# Mutating a minibinder against the putative HNH nuclease YajD

The target is YajD, a putative HNH nuclease from Bacteroidales; the sequence shown may be a single domain. The binder is a 77-residue minibinder.

Target sequence: MKARNKQYTELLNCTRWRNLRNTYLVSQPLCERCLQQGKTTPATEVHHIQPLENYINTPERMKALAYDPSNLQALCHACHVQVHIELKSKSKKATKERNKQLTELFVKKFFT

Starting binder: SLKEIAKTARRIATYFLLIISFKENRERHIEALKKAKSDDNIENYELAIRINTVFIKRAQRMFKINTEKLIELLEAQ

The predicted pose of the binder on its target:
């Protein structure tokens, strides 16, 4: 991850975020992904489902997503690591699929 | 398989109990909001109400998904 911009950093280094994160974890003390698997594991992290890094160019939307409880998920450390791995893999897959579709459209246009 | 049926049934029970727990938590915060005097307490109770509402909706969705899955598994038996 490249250096984050000042606005991103300020959204997460403030009393509003700390209060939201703490209230969220008190309300959901269990890892939400482990719950889906039938396991009860304490949550230690609050993850933004839609990563704020994707909204650096739209600061008002980035701020809305930063503090929207529906964009949060309580995770244990292991699931937090796994989610980041999945996001990286999904980004590569989406790029491959887009490139494949563009290649198919080029072939269709020029060779059929 | 019987193992997948049992796992799905356990998940259904888990989400049912979570829905009850989150609804009770939300009601407690709604009652506390009625008595709140300071702006900080009002904001905290409102936040907790919103958070529990998100959890209720998520747990209800997972309850529905697993109920539908259990029906499919039983029909495949």
């Amino acid at each position: 991850m490249k250096a984050r911009n000042k606005q991103y950093t300020e959204l997460l280094n403030c009393t509003r975020w700390r209060n939201l994160r703490n209230t969220y974890l008190v309300s959901q003390p269990l890892c939400e992904r482990c719950l889906q698997q039938g396991k009860t594991t304490p949550a230690t992290e609050v993850h933004h489902i839609q990563p704020l890094e994707n909204y650096i160019n739209t600061p008002e939307r980035m701020k809305a997503l930063a503090y929207d409880p529906s964009n949060l998920q309580a995770l244990c450390h292991a699931c937090h690591v796994q989610v980041h791995i999945e996001l990286k893999s999904k980004s590569k897959k989406a790029t491959k699929e887009r490139n494949k579709q563009l290649t198919e459209l080029f072939v269709k246009k020029f060779f059929t | 398989s019987l193992k997948e049926i049992a796992k799905t049934a356990r998940r259904i029970a888990t989400y049912f109990l979570l829905i009850i727990s989150f609804k009770e938590n939300r009601e407690r915060h709604i009652e506390a909001l009625k008595k709140a005097k300071s702006d900080d307490n009002i904001e905290n109770y409102e936040l907790a109400i919103r958070i529990n509402t998100v959890f209720i909706k998520r747990a209800q969705r997972m309850f529905k998904i697993n109920t539908e899955k259990l029906i499919e598994l039983l029909e495949a038996q």

The site spans a helical stretch of the target from Asn19 to Ser27, continues through Glu32 to Gly38, and takes in the loop and strand from Pro69 to Gln73. Binder helices 1 and 2 face it. All structures and outcomes here are computed, and none comes from an experiment.

Each variant is built on the current lead, initially the starting binder, and compared with it. Mutations always refer to the binder.

## F55D

What happens when acid replaces an aromatic ring in helix 2? F55D comes out far behind in the prediction. Phe55 rests against the target's Tyr24, Ser27 and Gln28, whereas the variant has no reliable pose. A negative charge may be unwelcome so near the target's Glu32.

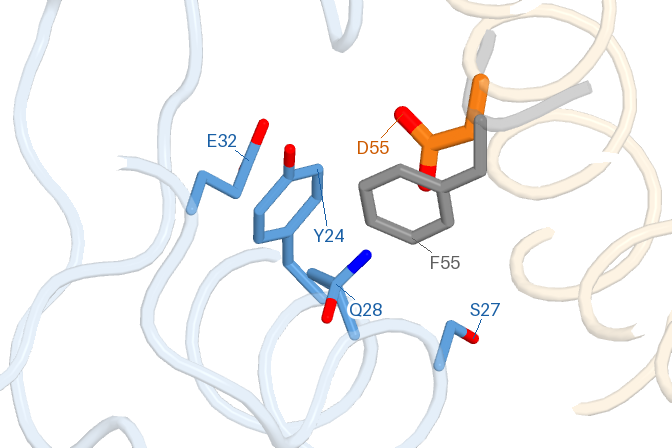
F55D (old side chain gray, new one orange) with target Tyr24, Ser27, Gln28 and Glu32 in blue. Here and below, any dashes link polar atoms that lie close in one sampled model; the text follows the consensus of the predictions, so the two can differ.

## R58K

Can lysine stand in for arginine in helix 2? The variant is inferior by the score. Arg58 forms a salt bridge with the target's Glu32 and hydrogen-bonds to its Tyr24 and the backbone of Ser70 and Leu72. Lysine keeps all but the Ser70 bond, probably because its amine cannot span as many partners as arginine's broad tip. Binder Asn44 also loses its hydrogen bond to target Asn19.

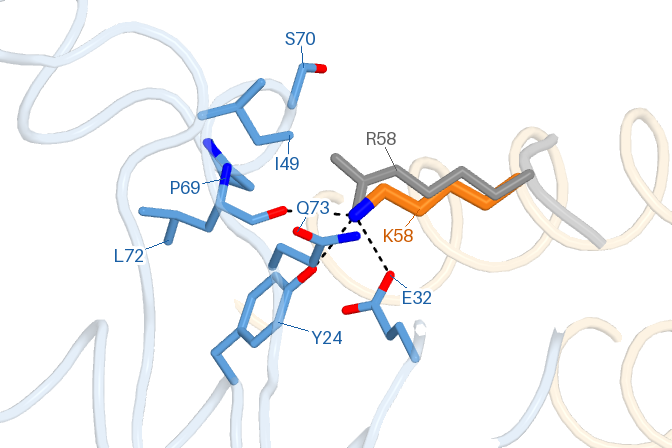
R58K with target Tyr24, Glu32, Ser70 and Leu72.

## Y15I

How does isoleucine fare in place of tyrosine in helix 1? The prediction puts Y15I far behind. Tyr15 hydrogen-bonds to the backbone of the target's Gln36. Isoleucine has neither its hydroxyl nor its reach, and no dependable pose emerges.

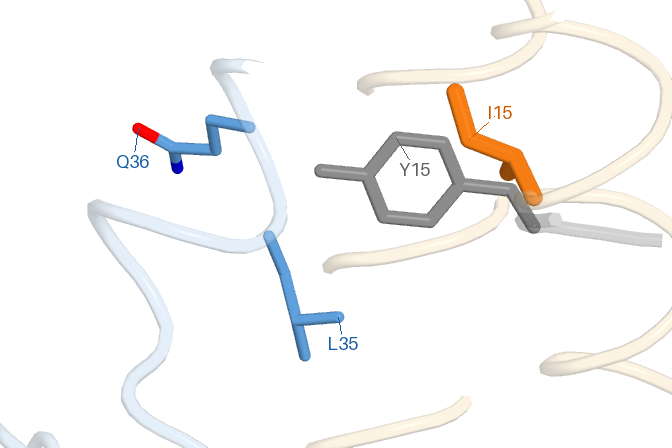
Y15I with target Leu35 and Gln36.

## L47Y

What does a larger side chain do at position 47 of helix 2? L47Y comes out behind in the prediction. Leucine lies against the target's Leu20 and Thr23, while tyrosine meets only Leu20. Binder Glu43 gains a salt bridge to target Arg16 and binder Arg50 reaches Pro69, but the Asn44 bond to Asn19 disappears. The ring may be shifting the helix.

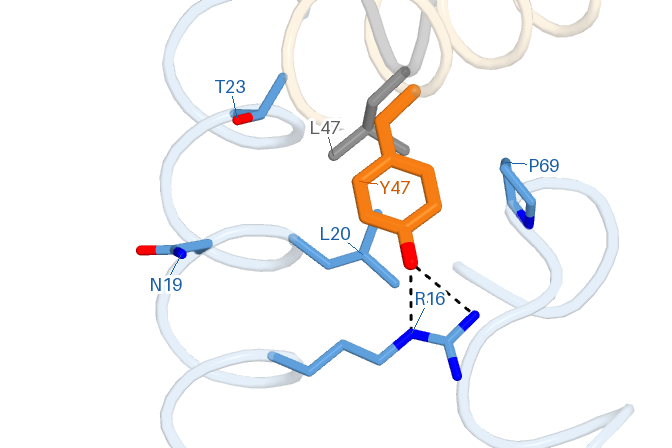
L47Y with target Arg16, Asn19, Leu20 and Thr23.

## M62F

Does a ring at position 62 of helix 2 change anything? M62F is about level by the score. Phenylalanine leans on the target's Gln36 as methionine does, so the extra bulk appears to add little.

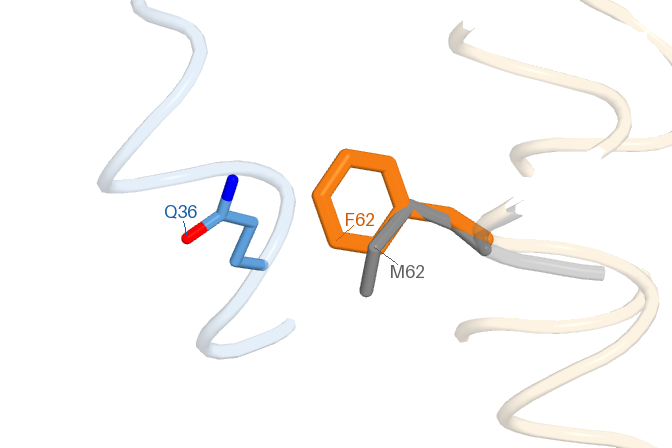
M62F with target Gln36.

## R58D

What follows from reversing the charge at position 58? R58D is far inferior by the score, and no convincing pose remains. Aspartate is probably too short for arginine's hydrogen bonds and would face a like charge in the target's Glu32.

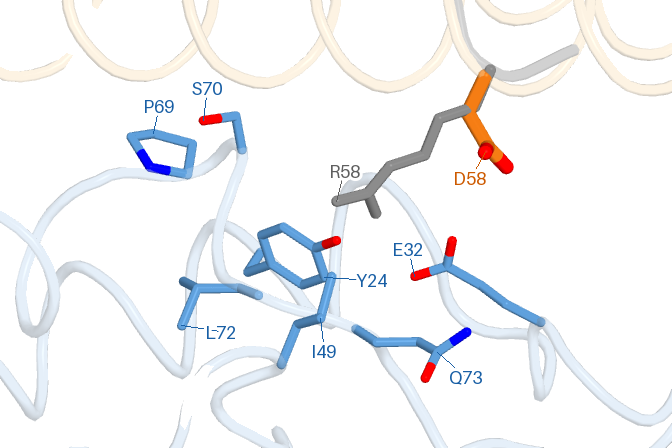
R58D laid onto the earlier design's pose, with target Tyr24, Glu32, Ser70 and Leu72.

## R58Q

How does a neutral amide do there? It falls far behind in the prediction, again without a trustworthy pose. Glutamine can donate hydrogen bonds but cannot form the salt bridge to the target's Glu32, which suggests that polarity alone is insufficient.

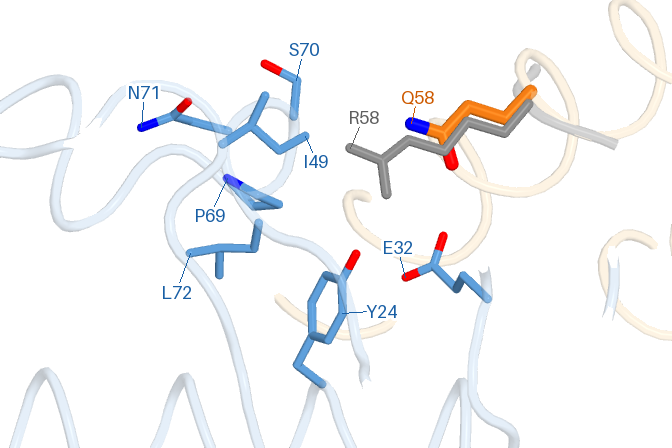
R58Q laid onto the earlier design's pose, with target Tyr24, Glu32, Ser70 and Leu72.

## M62L

What about leucine at position 62? M62L comes out far ahead in the prediction and becomes the current lead. Like methionine, leucine contacts the target's Gln36, while binder Arg11 now lies against target Gln37 and hydrogen-bonds to its backbone. A compact, branched side chain may seat the helices better, though the unchanged local contact does not explain so large a gain.

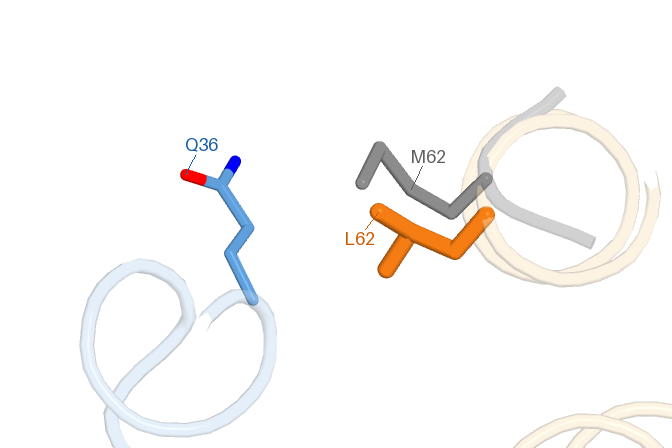
M62L with target Gln36.

## N41D/F55Q

How do an acid at 41 and an amide at 55 work together in helix 2? The pair is superior by the score, and both mutations enter the current lead. Position 41 has no lasting target contact before or after. Gln55 keeps only Ser27 of phenylalanine's target partners. Binder Ile51 gains target Leu20, and Arg11 moves from Gln37 and Gly38 to Gln36. Neither mutation can be credited alone, but position 55 evidently accepts a neutral polar residue.

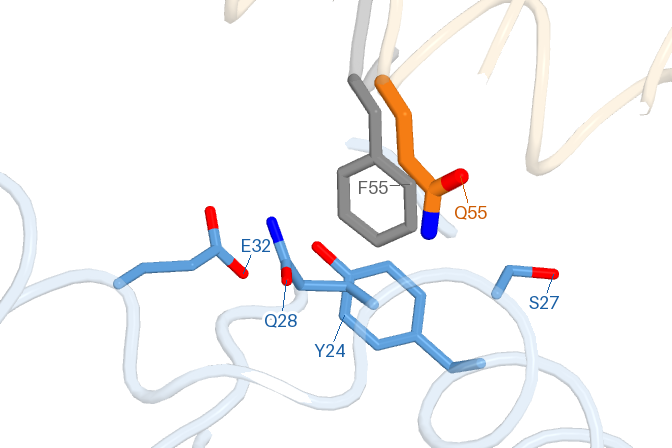
F55Q with target Tyr24, Ser27, Gln28 and Glu32.

## L2K

Does a charge at the start of helix 1 matter? The prediction is essentially unchanged for L2K, so Leu2 stays. Neither side chain keeps contact with the target, which probably explains the indifference.

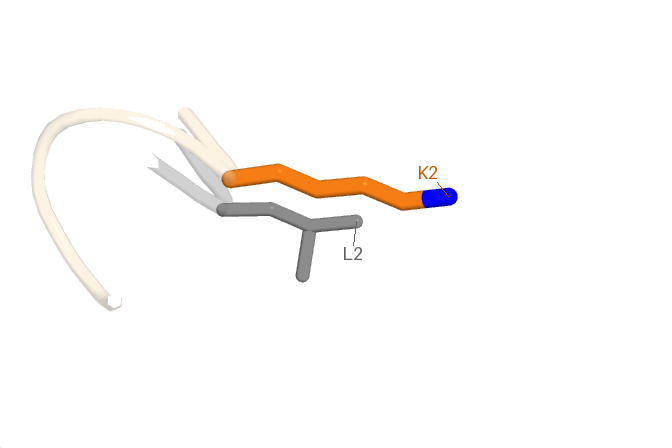
L2K, with no target residue close enough to draw.

## R58L

How does a hydrophobic residue fare at position 58? By the score, R58L is far inferior, and its pose is uncertain. Leucine can offer none of arginine's polar bonds to the target's Tyr24, Glu32, Ser70 and Leu72.

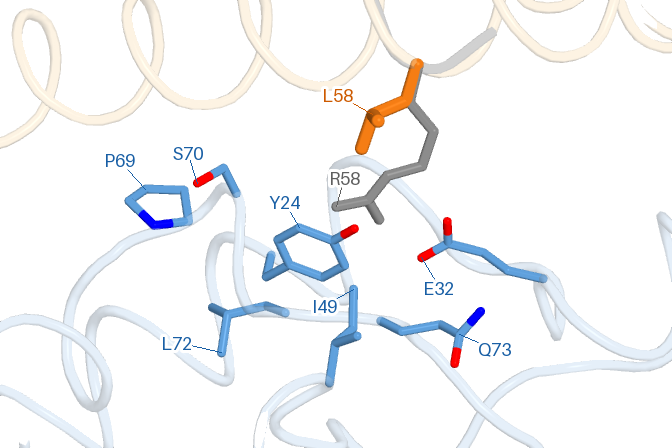
R58L laid onto the earlier design's pose, with target Tyr24, Glu32, Ser70 and Leu72.

## L62V

What if position 62 shrinks to valine? L62V roughly ties in the prediction, and leucine is kept. Both only graze the target's Gln36. Binder Arg11 gains a hydrogen bond to the Gln36 backbone and Tyr15 settles against target Leu35, with no net benefit. Either branched residue seems to fit.

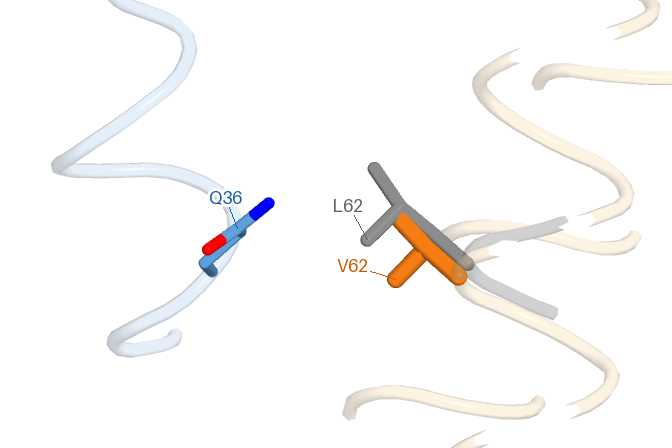
L62V with target Gln36.

## Y15L

How does leucine compare with tyrosine at position 15? Y15L lands far behind in the prediction. In the current lead, Tyr15 just brushes the target's Leu35 and Gln36, and leucine loses even that. Binder Arg11 shifts to Gln37 and Gly38, Leu18 gains Leu35, and Ile51 loses Leu20. Tyrosine may help position helix 1, but its light contacts leave the size of the drop unexplained.

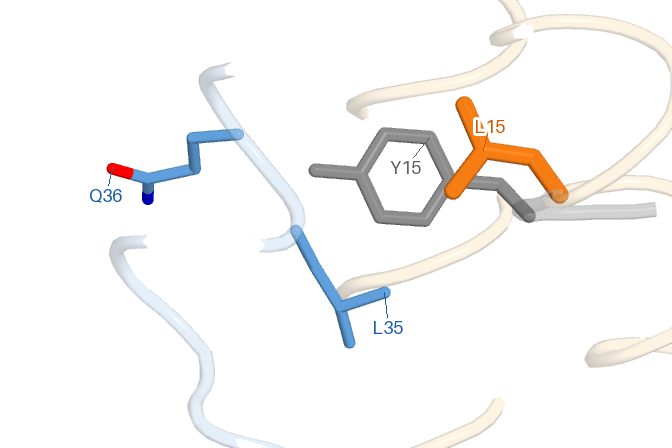
Y15L with target Leu35 and Gln36.

## F22L/I42K

What do leucine at 22 in helix 1 and lysine at 42 in helix 2 bring? The score is about even, and neither is adopted. Phe22 skims the target's Ser27 and Gln28, Leu22 skims only Ser27, and position 42 stays clear of the target. Binder Arg11 again swaps Gln36 for Gln37 and Gly38, and Ile51 loses Leu20. Both mutated positions appear peripheral.

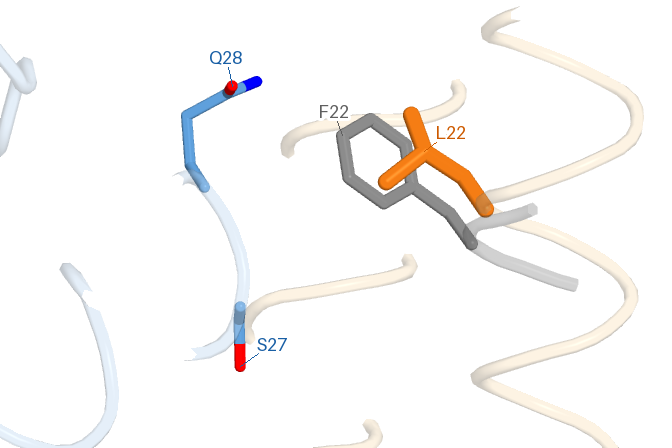
F22L with target Ser27 and Gln28.

## R11I

What happens when isoleucine replaces arginine in helix 1? R11I comes out ahead in the prediction and becomes the current lead. Arg11 lies against the target's Gln36, whereas Ile11 rests on Gly38. Binder Lys7 gains target Gln37, and Leu18 gains Leu35. Glycine leaves its backbone exposed, so a compact hydrophobic group may fit there better than a flexible, charged one.

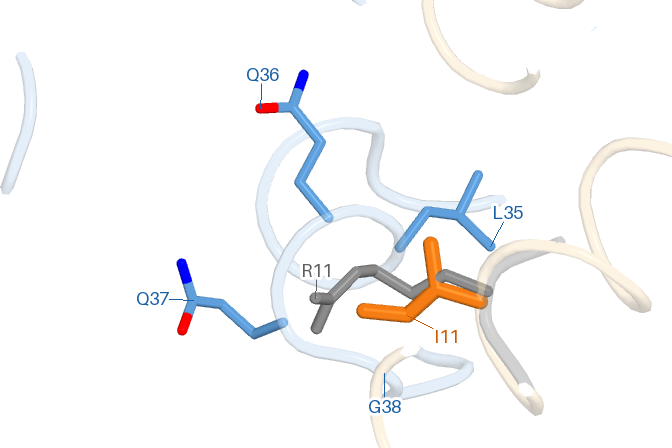
R11I with target Leu35, Gln36, Gln37 and Gly38.

## F22L/R58K

How do these two mutations behave in combination? The variant is inferior by the score, and neither is carried forward. Leu22 presses on the target's Ser27, which Phe22 only skims, while Lys58 again misses the Ser70 backbone. Binder Asn52 and Gln55 gain hydrogen bonds to target Ser27 and the Tyr24 backbone, respectively. However, binder Leu18, Asn44 and Leu47 lose Leu35, Asn19 and Thr23. R58K is the likelier cause, given its earlier result alone.

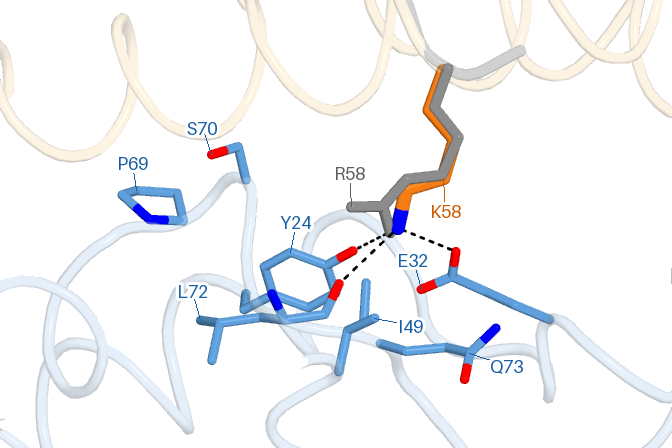
R58K with target Tyr24, Glu32, Ser70 and Leu72.

## The final design: R11I/N41D/F55Q/M62L

The best design overall comes out far ahead of the starting binder in the prediction, with a confidently modelled interface.

Final binder: SLKEIAKTARIIATYFLLIISFKENRERHIEALKKAKSDDDIENYELAIRINTVQIKRAQRLFKINTEKLIELLEAQ

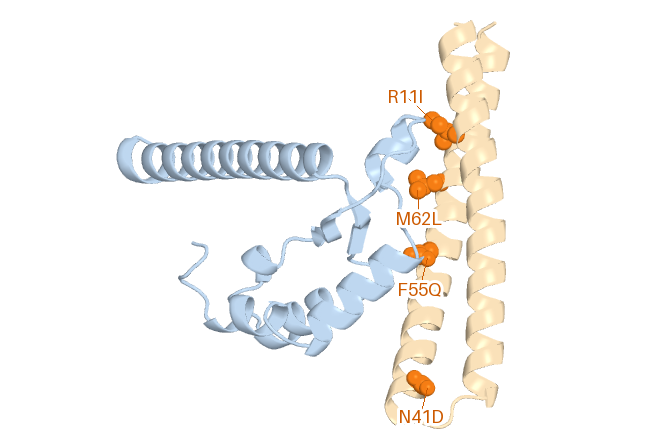
The final complex, with the target pale blue, the binder pale orange and side chains that differ from the start as orange spheres.

## What this target wants

The predictions favor arginine at binder position 58, linking the target's Glu32, Tyr24 and the backbone of Ser70 and Leu72. Lysine falls short, and aspartate, glutamine and leucine fall much further. Beside it, binder Leu47, Ile51 and Val54 cover the target's Leu20, Thr23, Tyr24, Pro69 and Ser70, while Asn44 bonds to Asn19. Of these binder residues only Leu47 is varied, and it does better than tyrosine.

Against the target's Leu35 to Gly38, the predictions favor isoleucine at binder position 11, tyrosine at 15 and leucine or valine at 62, with Lys7 and Leu18 adding contacts. Position 55 accepts phenylalanine or glutamine, and positions 2, 22 and 42 seem tolerant. The changes to avoid are acids at 55 or 58, near the target's Glu32, any loss of positive charge at 58, and isoleucine or leucine in place of Tyr15.